# Designing a Minibinder against an Acyltransferase from Eubacteriales

The target is an acyltransferase from Eubacteriales; the sequence shown may be a single domain of it.

Target sequence: MNVFGLFKRIAIRIKKKIFIKGFKSFDKSSAIGKIGFGDTCEIVGKHNIIIGHNTWIGPNSELLVYDSHFEEKLNSNLSFGDNVRVQCRARITCAGNITIGNDVLFGPDVFVTDHNHGMDPTIEGGYSPRDIIVKDVTIEEGCWVGQRVCVLPGVTIGKHSIIGANSVVTKNIPPYSIAVGSPAKVVKTWDFEKSKWVKVG

Starting binder, the first working design: SRPPKFTEDEMKELEKIAKGFRKIESAMKKSLEFMEKQGLEETKAYKFLKNLYDSLKKMIAELLNPTLDWNQ

In silico complex, binder last:
Amino acid sequence: MNVFGLFKRIAIRIKKKIFIKGFKSFDKSSAIGKIGFGDTCEIVGKHNIIIGHNTWIGPNSELLVYDSHFEEKLNSNLSFGDNVRVQCRARITCAGNITIGNDVLFGPDVFVTDHNHGMDPTIEGGYSPRDIIVKDVTIEEGCWVGQRVCVLPGVTIGKHSIIGANSVVTKNIPPYSIAVGSPAKVVKTWDFEKSKWVKVG
Amino acid sequence: SRPPKFTEDEMKELEKIAKGFRKIESAMKKSLEFMEKQGLEETKAYKFLKNLYDSLKKMIAELLNPTLDWNQ
């Protein structure tokens, strides 16, 4: 190892330490990153983000955790557990609590949000971006969230469940379930005795 | 689309660290200049210090690069 290579690695280690220090918690075994040329992640509200062990956030993902909405302060927290894999281009917008459990897999282009604007149609001037309605989101351990799934405010996806690609999850999904569609509906549940997925209804 | 970048406060911290290294760089530069005036460019001591100096300059430049490539 020449002196230049050593000094460069020292600089990069210092920069990594500074970068992850800005997170609420960030385990050094995890990564946020670039794969290949030209791609990166956007992170807002770093100090409200927890990243567990061996978790990987793929390129072009957006982790947007808001400290305030206009004049109102928010108590936002985005938490990733251990062994989470976000393939790429995830968009997570957080104004309250979003919790991603251990061993969760996100396919490409997953959208998760915990807030909406007010939906009163009688307000003069139309719907207002100044109104905010926050409902926590939880994706429990071992879930597989398919590509282009949207997870909407207030949803809990129960452990070890699968959400099929292109689904819109508007209501809680029980554990050990496969849900598909817009809105997502449970179509299969895991049969522990037969060790297979079985149709519901 | 950009590599993850440092916040303003994080860049201030990196600049503070770099300032510390610049003091060492300045001392090395003065030593090299003195040795050059004494005609010592071909000595092992000069060549070693020159290599360290050049490497330190590159390290400081990397510290002040506002983006982080996680895979370097």

Every structure and every effect on binding described here was computed from models, and none has been tested at the bench.

## p.Met59Ala

p.Met59Ala on the binder: predicted binding flat vs. the working design, which stayed as it was. Met59 sat on the binder's second helix, where its long, greasy side chain lay against target Phe7 and Ile10. Alanine kept the contact with Phe7 but was too short to hold Ile10. Nearby, binder Ser55 let go of target Val3, while binder Ile17 picked up target Ile14. The likely reading is that the remaining nonpolar contacts made up for the lost bulk.

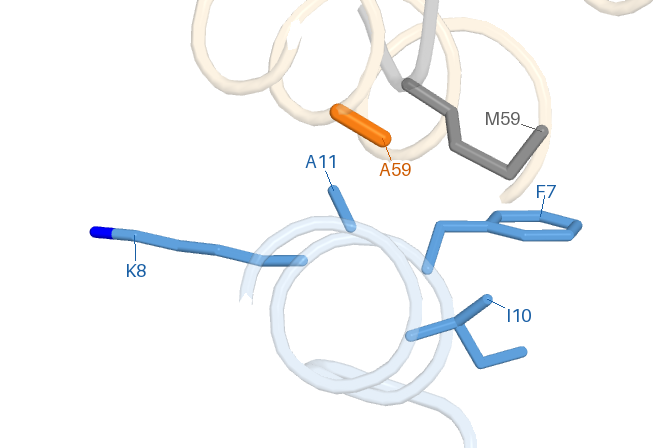
Close-up of p.Met59Ala, with the old side chain in gray, the new one in orange and target residues Phe7, Lys8, Ile10 and Ala11 in blue. Throughout, dashed lines are the polar contacts of just the one model drawn; the text counts only contacts that most of the models share.

## p.Ser55Gln

p.Ser55Gln is worth a look, because it wasn't predicted to move binding to the target, and the working design was kept. Ser55, one helical turn before Met59, rested against target Val3, Phe4 and Phe7. The longer glutamine still met both phenylalanines but lost Val3, and binder Met59 gained a contact with target Ala11. Glutamine brought more reach but also more polarity to a largely nonpolar surface, which may be why the extra size bought nothing.

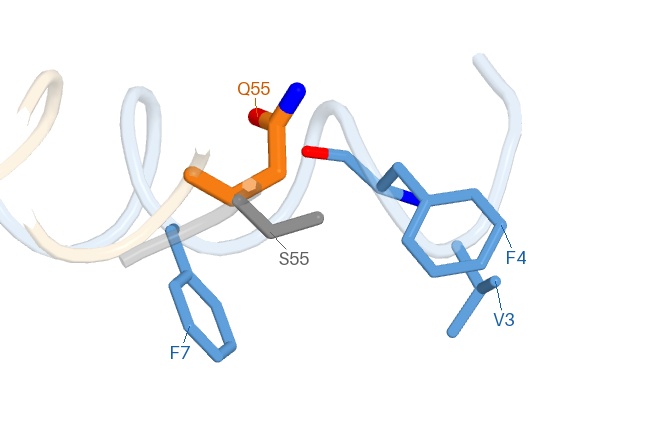
Close-up of p.Ser55Gln beside target residues Val3, Phe4 and Phe7.

## p.Lys58Leu

I'd call p.Lys58Leu neutral for binding the target, as far as the prediction goes; it was not carried forward. Lys58, also on the second helix, lay along target Phe4, and leucine did the same. Elsewhere, binder Pro3 gained target Thr40 and binder Ser55 lost Phe4. Lysine's charge had no acidic partner on the target here, so losing it probably cost little, and leucine simply replaced one nonpolar contact with another.

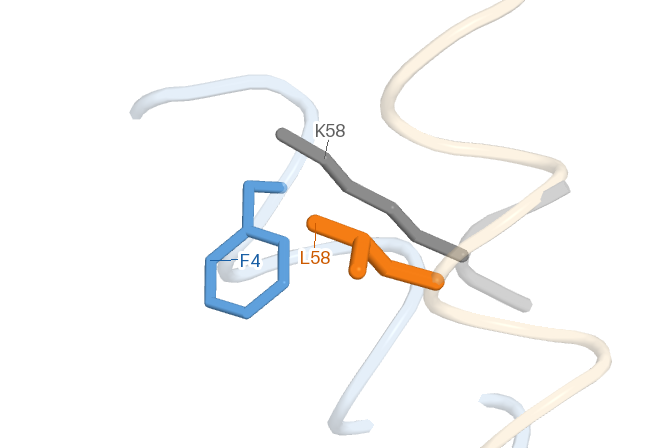
Close-up of p.Lys58Leu against target residue Phe4.

## p.Phe6His + p.Met59Thr

p.Phe6His + p.Met59Thr on the binder: predicted binding down vs. the working design, which remained in place. Phe6, in the loop before the first helix, had covered target Lys15 and Phe19, while Met59 had covered Phe7 and Ile10. The model of the double swap was too uncertain to show what replaced those contacts. Both new side chains are more polar than the old ones, which may have suited these nonpolar contacts poorly, but the pair can't show which swap did the harm.

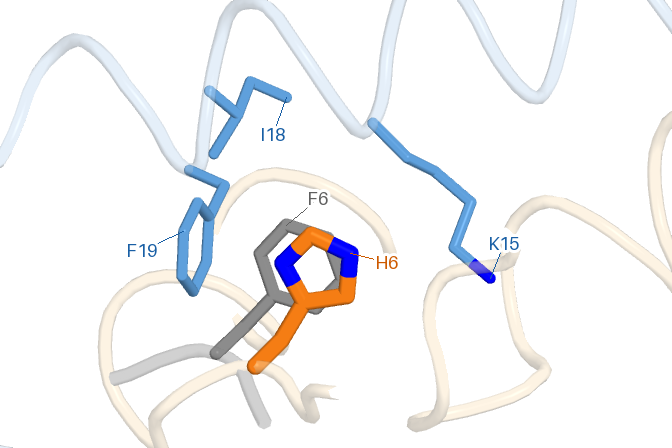
Close-up of p.Phe6His near target residues Lys15, Ile18 and Phe19.

## p.Glu13Met + p.Leu56Ile

p.Glu13Met + p.Leu56Ile is worth a look, because the pair wasn't predicted to move binding to the target. The working design was retained. On the first helix, Glu13 had touched target Ile18 and formed a salt bridge with target Lys21. Methionine kept Ile18 and gave up the salt bridge. On the second helix, Leu56 had only grazed target Phe7, and isoleucine made a firmer contact there. A lost charge pair and a gained nonpolar contact may have offset each other, though neither swap was isolated.

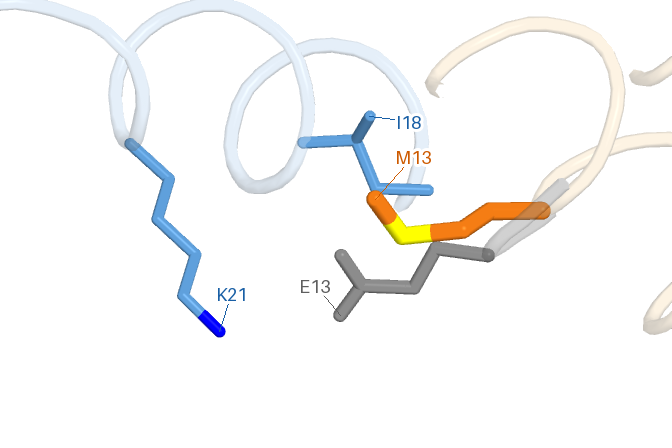
Close-up of p.Glu13Met near target residues Ile18 and Lys21.

## p.Leu14Glu

I'd call p.Leu14Glu a predicted loser for binding the target, and the working design did not change. Leu14, on the first helix, had nestled against target Lys15 and Ile18. No reliable placement emerged for the glutamate version, so its new contacts can't be described. An acid might have been expected to welcome the nearby lysine, but the likelier lesson is that a charged side chain was a poor substitute for leucine's nonpolar cover over Ile18.

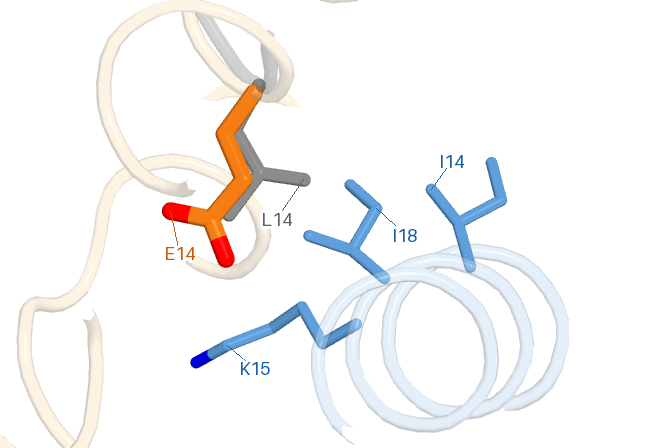
Close-up of p.Leu14Glu near target residues Ile14, Lys15 and Ile18.

## p.Arg2Lys + p.Phe6Tyr

p.Arg2Lys + p.Phe6Tyr on the binder: predicted binding flat vs. the working design, so neither swap was adopted. Arg2, near the start of the chain, had made only loose contact with target Gly38, Asp39, Thr40 and Cys41, and Lys2 held no steady contact at all. Tyr6 stayed against target Phe19, and its side chain hydrogen-bonded to the backbone of target Lys15. The side chain of binder Glu10 also gained a hydrogen bond to the backbone of target Gly22. Tyrosine kept the aromatic ring, which probably helped it stand in for phenylalanine.

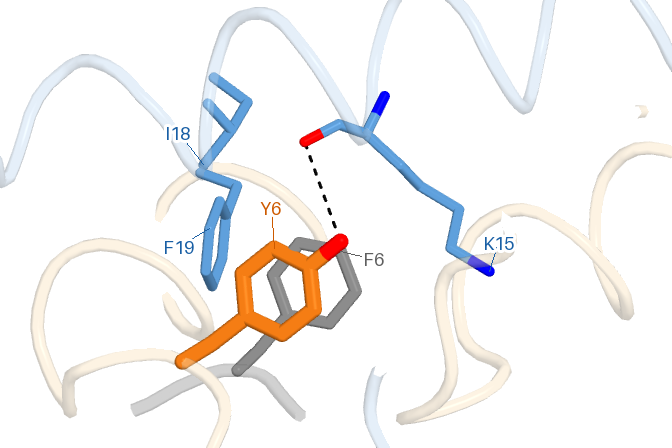
Close-up of p.Phe6Tyr near target residues Lys15, Ile18 and Phe19.

## p.Leu52Asn + p.Leu56His

p.Leu52Asn + p.Leu56His is worth a look, because together the swaps weren't predicted to move binding to the target. The working design stood. Leu52, near the start of the second helix, had rested on target Val3; Asn52 made only glancing contact with Val3 and Phe7. His56 brushed Phe7 much as Leu56 had. Binder Phe21 gained target Ile14. Two polar side chains were thus tolerated at this end of the helix, perhaps because the leucines had contributed little contact to begin with.

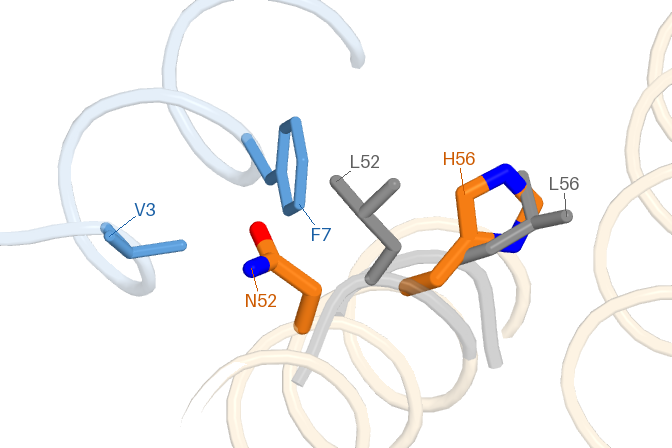
Close-up of p.Leu52Asn + p.Leu56His beside target residues Val3 and Phe7.

## p.Arg2Asp + p.Met59Ile

I'd call p.Arg2Asp + p.Met59Ile a predicted loser for binding the target, and it was set aside. Before the change, Arg2 loosely touched target residues Gly38 to Cys41, and Met59 sat against Phe7 and Ile10. The modeled position of this candidate was not dependable enough to read new contacts from. One swap reversed a charge and the other exchanged one nonpolar side chain for a branched one, but the contacts don't explain the drop or assign it to either.

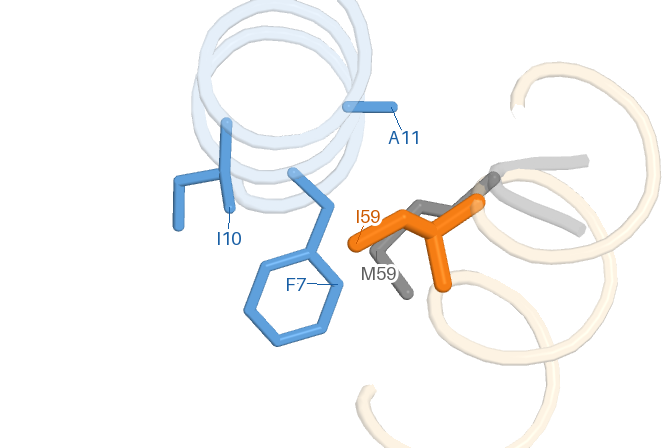
Close-up of p.Met59Ile near target residues Phe7, Ile10 and Ala11.

## p.Leu56Met

p.Leu56Met on the binder: predicted binding flat vs. the working design, which was left unchanged. Where Leu56 had only skimmed target Phe7, the longer, more flexible methionine settled properly against it. That was the only change in contact seen. One more nonpolar contact at this position was apparently too small a gain to register.

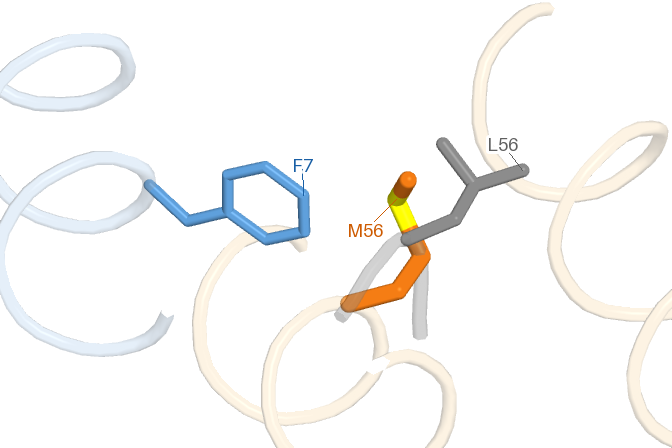
Close-up of p.Leu56Met against target residue Phe7.

## p.Glu62Ile

p.Glu62Ile is worth a look, because it was predicted to improve binding to the target, and it became part of the working design. On the second helix, Glu62 had touched target Ala11 and Ile12 and formed a salt bridge with target Lys15. Isoleucine gave up the salt bridge and Ile12, but kept Ala11 and added Phe4 and Lys8. The binder's backbone at this position still hydrogen-bonded to Lys15. Binder Ile17 and Phe21 both gained target Ile14, while binder Trp70 gained Ile12 but lost Lys16 and Phe19, and binder Leu68 lost Lys16. The gain suggests that a nonpolar side chain suited this surface better than a charged one, even at the price of a salt bridge.

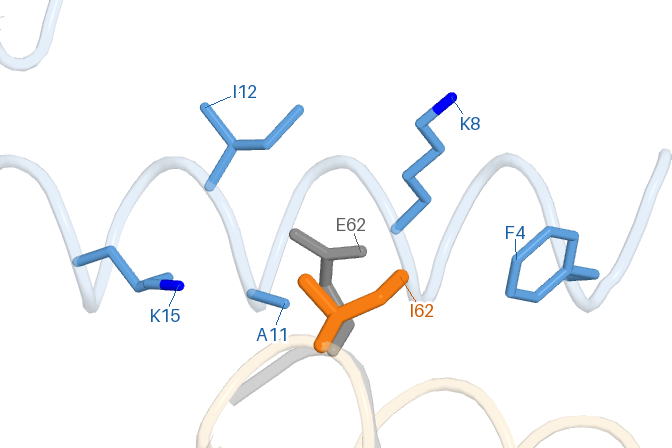
Close-up of p.Glu62Ile near target residues Phe4, Lys8, Ala11, Ile12 and Lys15.

## p.Arg2Glu

I'd call p.Arg2Glu neutral for binding the target by prediction, and the working design, now carrying Ile62, was kept. Arg2 had only a slight contact with target Thr40, and Glu2 had no steady contact. Binder Phe21 also lost target Ile14. Reversing the charge mattered little here, probably because the side chain had so little hold on the target in the first place.

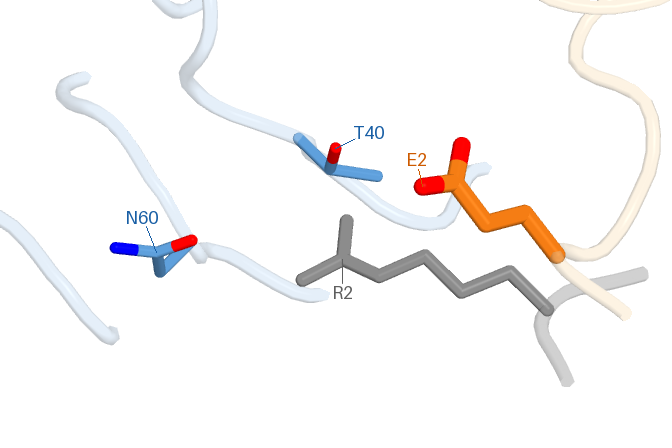
Close-up of p.Arg2Glu near target residues Thr40 and Asn60.

## p.Arg2Leu + p.Leu63Asp

p.Arg2Leu + p.Leu63Asp on the binder: predicted binding down vs. the working design, which carried on without them. Leu2 had no steady contact. Leu63, on the second helix, had been set against target Ala11 and Ile14; Asp63 met Lys8 instead, and its backbone hydrogen-bonded to Lys15. Binder Leu64 took up Ala11 and Ile14, but binder Leu14 lost Lys15, and binder Ser55 and Ile62 both lost Phe4. An acid in place of a nonpolar side chain is the likelier culprit, although the swaps were not separated.

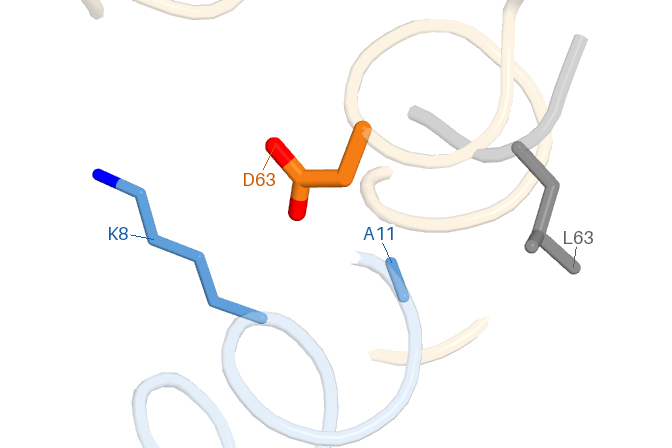
Close-up of p.Leu63Asp near target residues Lys8 and Ala11, with the old binder laid onto the new pose.

## p.Pro3Gly

p.Pro3Gly is worth a look, because it was predicted to improve binding to the target, and it joined Ile62 in the working design. Pro3, in the loop leading to the first helix, had brushed target Glu42; Gly3 lightly met Asp39 and Thr40. The larger change was next door, where binder Pro4 gained target Phe19 and Phe37. Binder Trp70 regained Lys16 and lost Ile12. Glycine is small and flexible, which may have let this loop settle closer to the target.

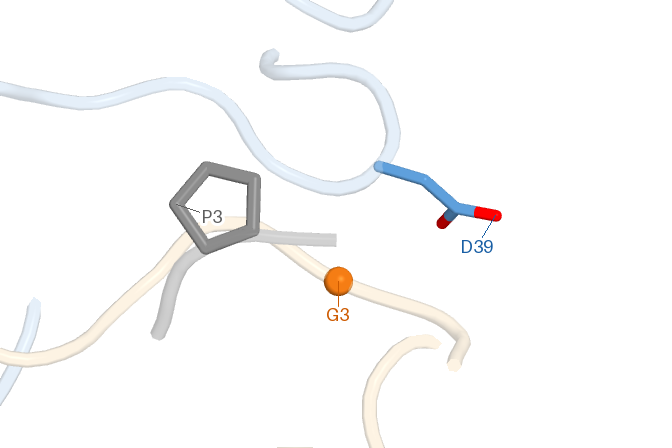
Close-up of p.Pro3Gly near target residue Asp39, with the old binder laid onto the new pose.

## p.Pro4Val

I'd call p.Pro4Val a predicted loser for binding the target, and the working design kept its proline. Pro4 had leaned on target Phe19 and Phe37, and Val4 held only Phe19. Binder Leu68 gained target Lys16 and binder Trp70 gained Ala31, evidently without making up the difference. The lost contact with Phe37 is a plausible cause, though a modest one.

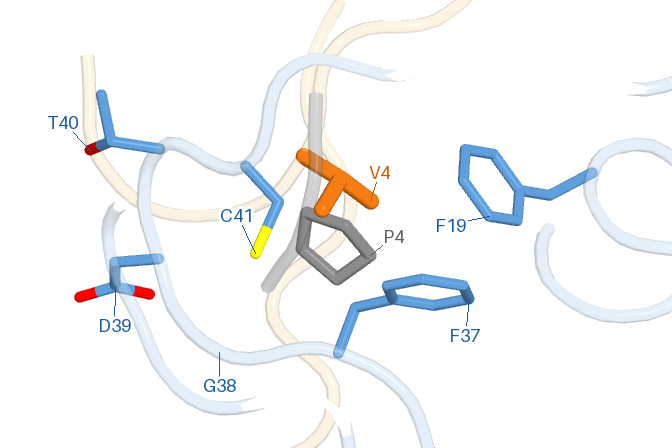
Close-up of p.Pro4Val near target residues Phe19, Phe37, Gly38, Asp39, Thr40 and Cys41.

## p.Pro4Val + p.Trp70Pro

p.Pro4Val + p.Trp70Pro on the binder: predicted binding up vs. the working design, so both swaps were carried forward. Val4 again touched target Phe19 and not Phe37. Trp70, in the loop near the end of the chain, had covered target Lys15, Lys16, Phe19 and Ile35. The much smaller Pro70 kept Ile35 and moved onto Gly38 and Asp39. Binder Glu10 gained Lys46, and Leu68 gained Lys16. Since Val4 alone had been predicted to weaken binding, the improvement depended on Pro70 being there, but Pro70 was not tried with Pro4 in place.

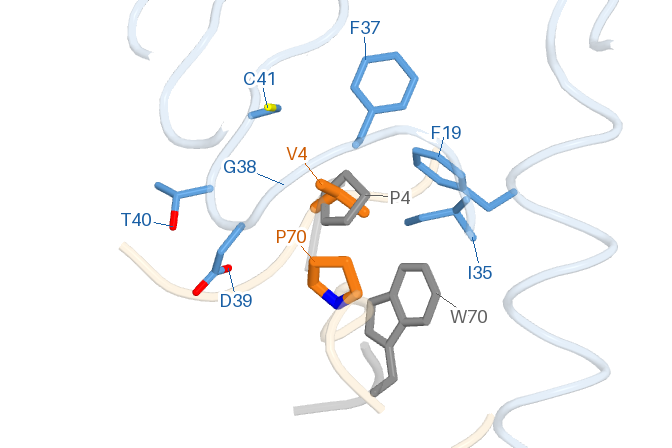
Close-up of p.Pro4Val + p.Trp70Pro near target residues Phe19, Ile35, Phe37, Gly38, Asp39, Thr40 and Cys41, with the old binder laid onto the new pose.

## p.Leu56Ile + p.Leu63Asn

p.Leu56Ile + p.Leu63Asn is worth a look, because the pair was predicted to impair binding to the target severely; the working design was untouched. Ile56 improved on Leu56's faint contact with target Phe7. Asn63 kept Ala11 but lost Ile14, binder Met59 lost Ile10, and binder Val4 gained Ile35. Polar asparagine in a nonpolar spot is the natural suspect, but the pair doesn't prove it, and these few lost contacts look small beside so large a drop.

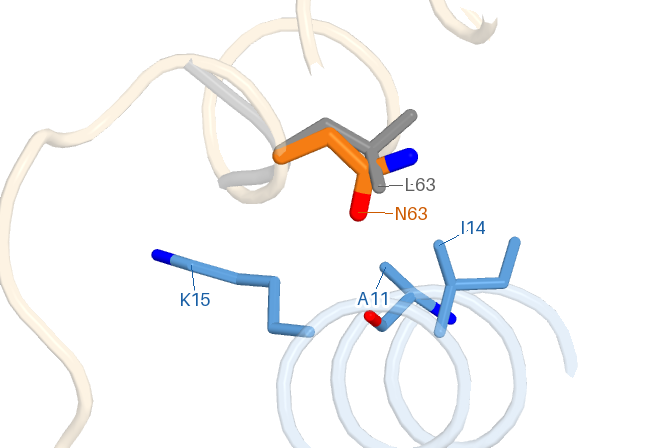
Close-up of p.Leu63Asn near target residues Ala11, Ile14 and Lys15.

## p.Phe6Ile + p.Gln72Phe

I'd call p.Phe6Ile + p.Gln72Phe a predicted loser for binding the target, and neither swap was taken up. Phe6 had spread across target Lys15, Ile18 and Phe19; the smaller Ile6 reached only Phe19. At the chain's end, Phe72 kept what Gln72 had, contact with Ile12 and a backbone hydrogen bond to Lys16. Binder Val4 gained Ile35. The visible losses were all at position 6, which hints that the aromatic ring mattered there, though the pair leaves this open.

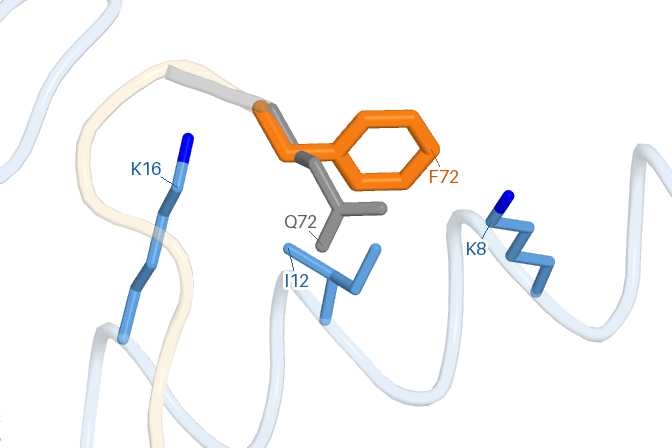
Close-up of p.Gln72Phe near target residues Lys8, Ile12 and Lys16.

## The best design

The best design carried p.Pro3Gly, p.Pro4Val, p.Glu62Ile and p.Trp70Pro, and its predicted binding was far better than that of the starting binder.

Best binder: SRGVKFTEDEMKELEKIAKGFRKIESAMKKSLEFMEKQGLEETKAYKFLKNLYDSLKKMIAILLNPTLDPNQ

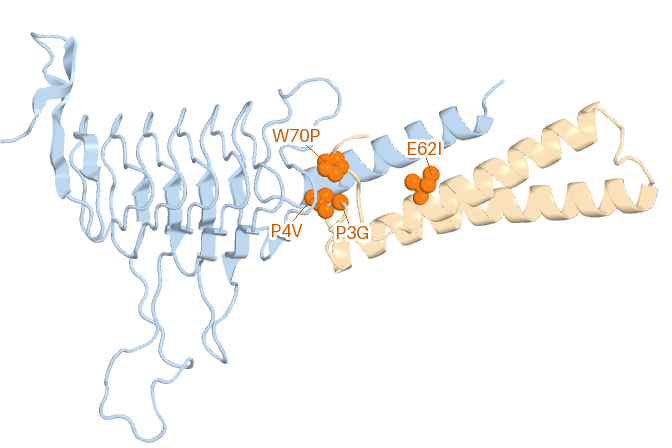
The whole complex, with the target in pale blue, the binder in pale orange and the side chains that differ from the start as orange spheres.

## What this target wants from a binder

The predictions favor a nonpolar face on the binder's second helix, set against target Phe4, Phe7, Ala11 and Ile14. Position 62 is the clearest case: isoleucine did better than a glutamate that had a salt bridge. Position 63 seems to need leucine, since both polar replacements fell in weakened candidates, though each came with a second swap. Positions 52, 55, 56, 58 and 59 looked more forgiving, and changes there, alone or in pairs, often left predicted binding flat.

On the first helix, the predictions favor a nonpolar side chain at 14, over target Lys15 and Ile18, and argue against an acid there. Glu10 and Glu13 face target lysines, which suits their charge, but methionine at 13 was tolerated alongside another swap, so that salt bridge may not be essential. At position 6, an aromatic side chain is the safer choice: tyrosine held up within a pair, while histidine and isoleucine appeared only in weakened pairs.

The two ends of the binder work together near target Phe19, Ile35, Gly38 and Asp39. Glycine at 3 was favored, and valine at 4 helped only alongside proline at 70, so these positions are best varied jointly. Position 2 has little hold on the target and offers little to gain. Above all, avoid placing polar or charged groups against the nonpolar helix surface merely to win a single charge pair.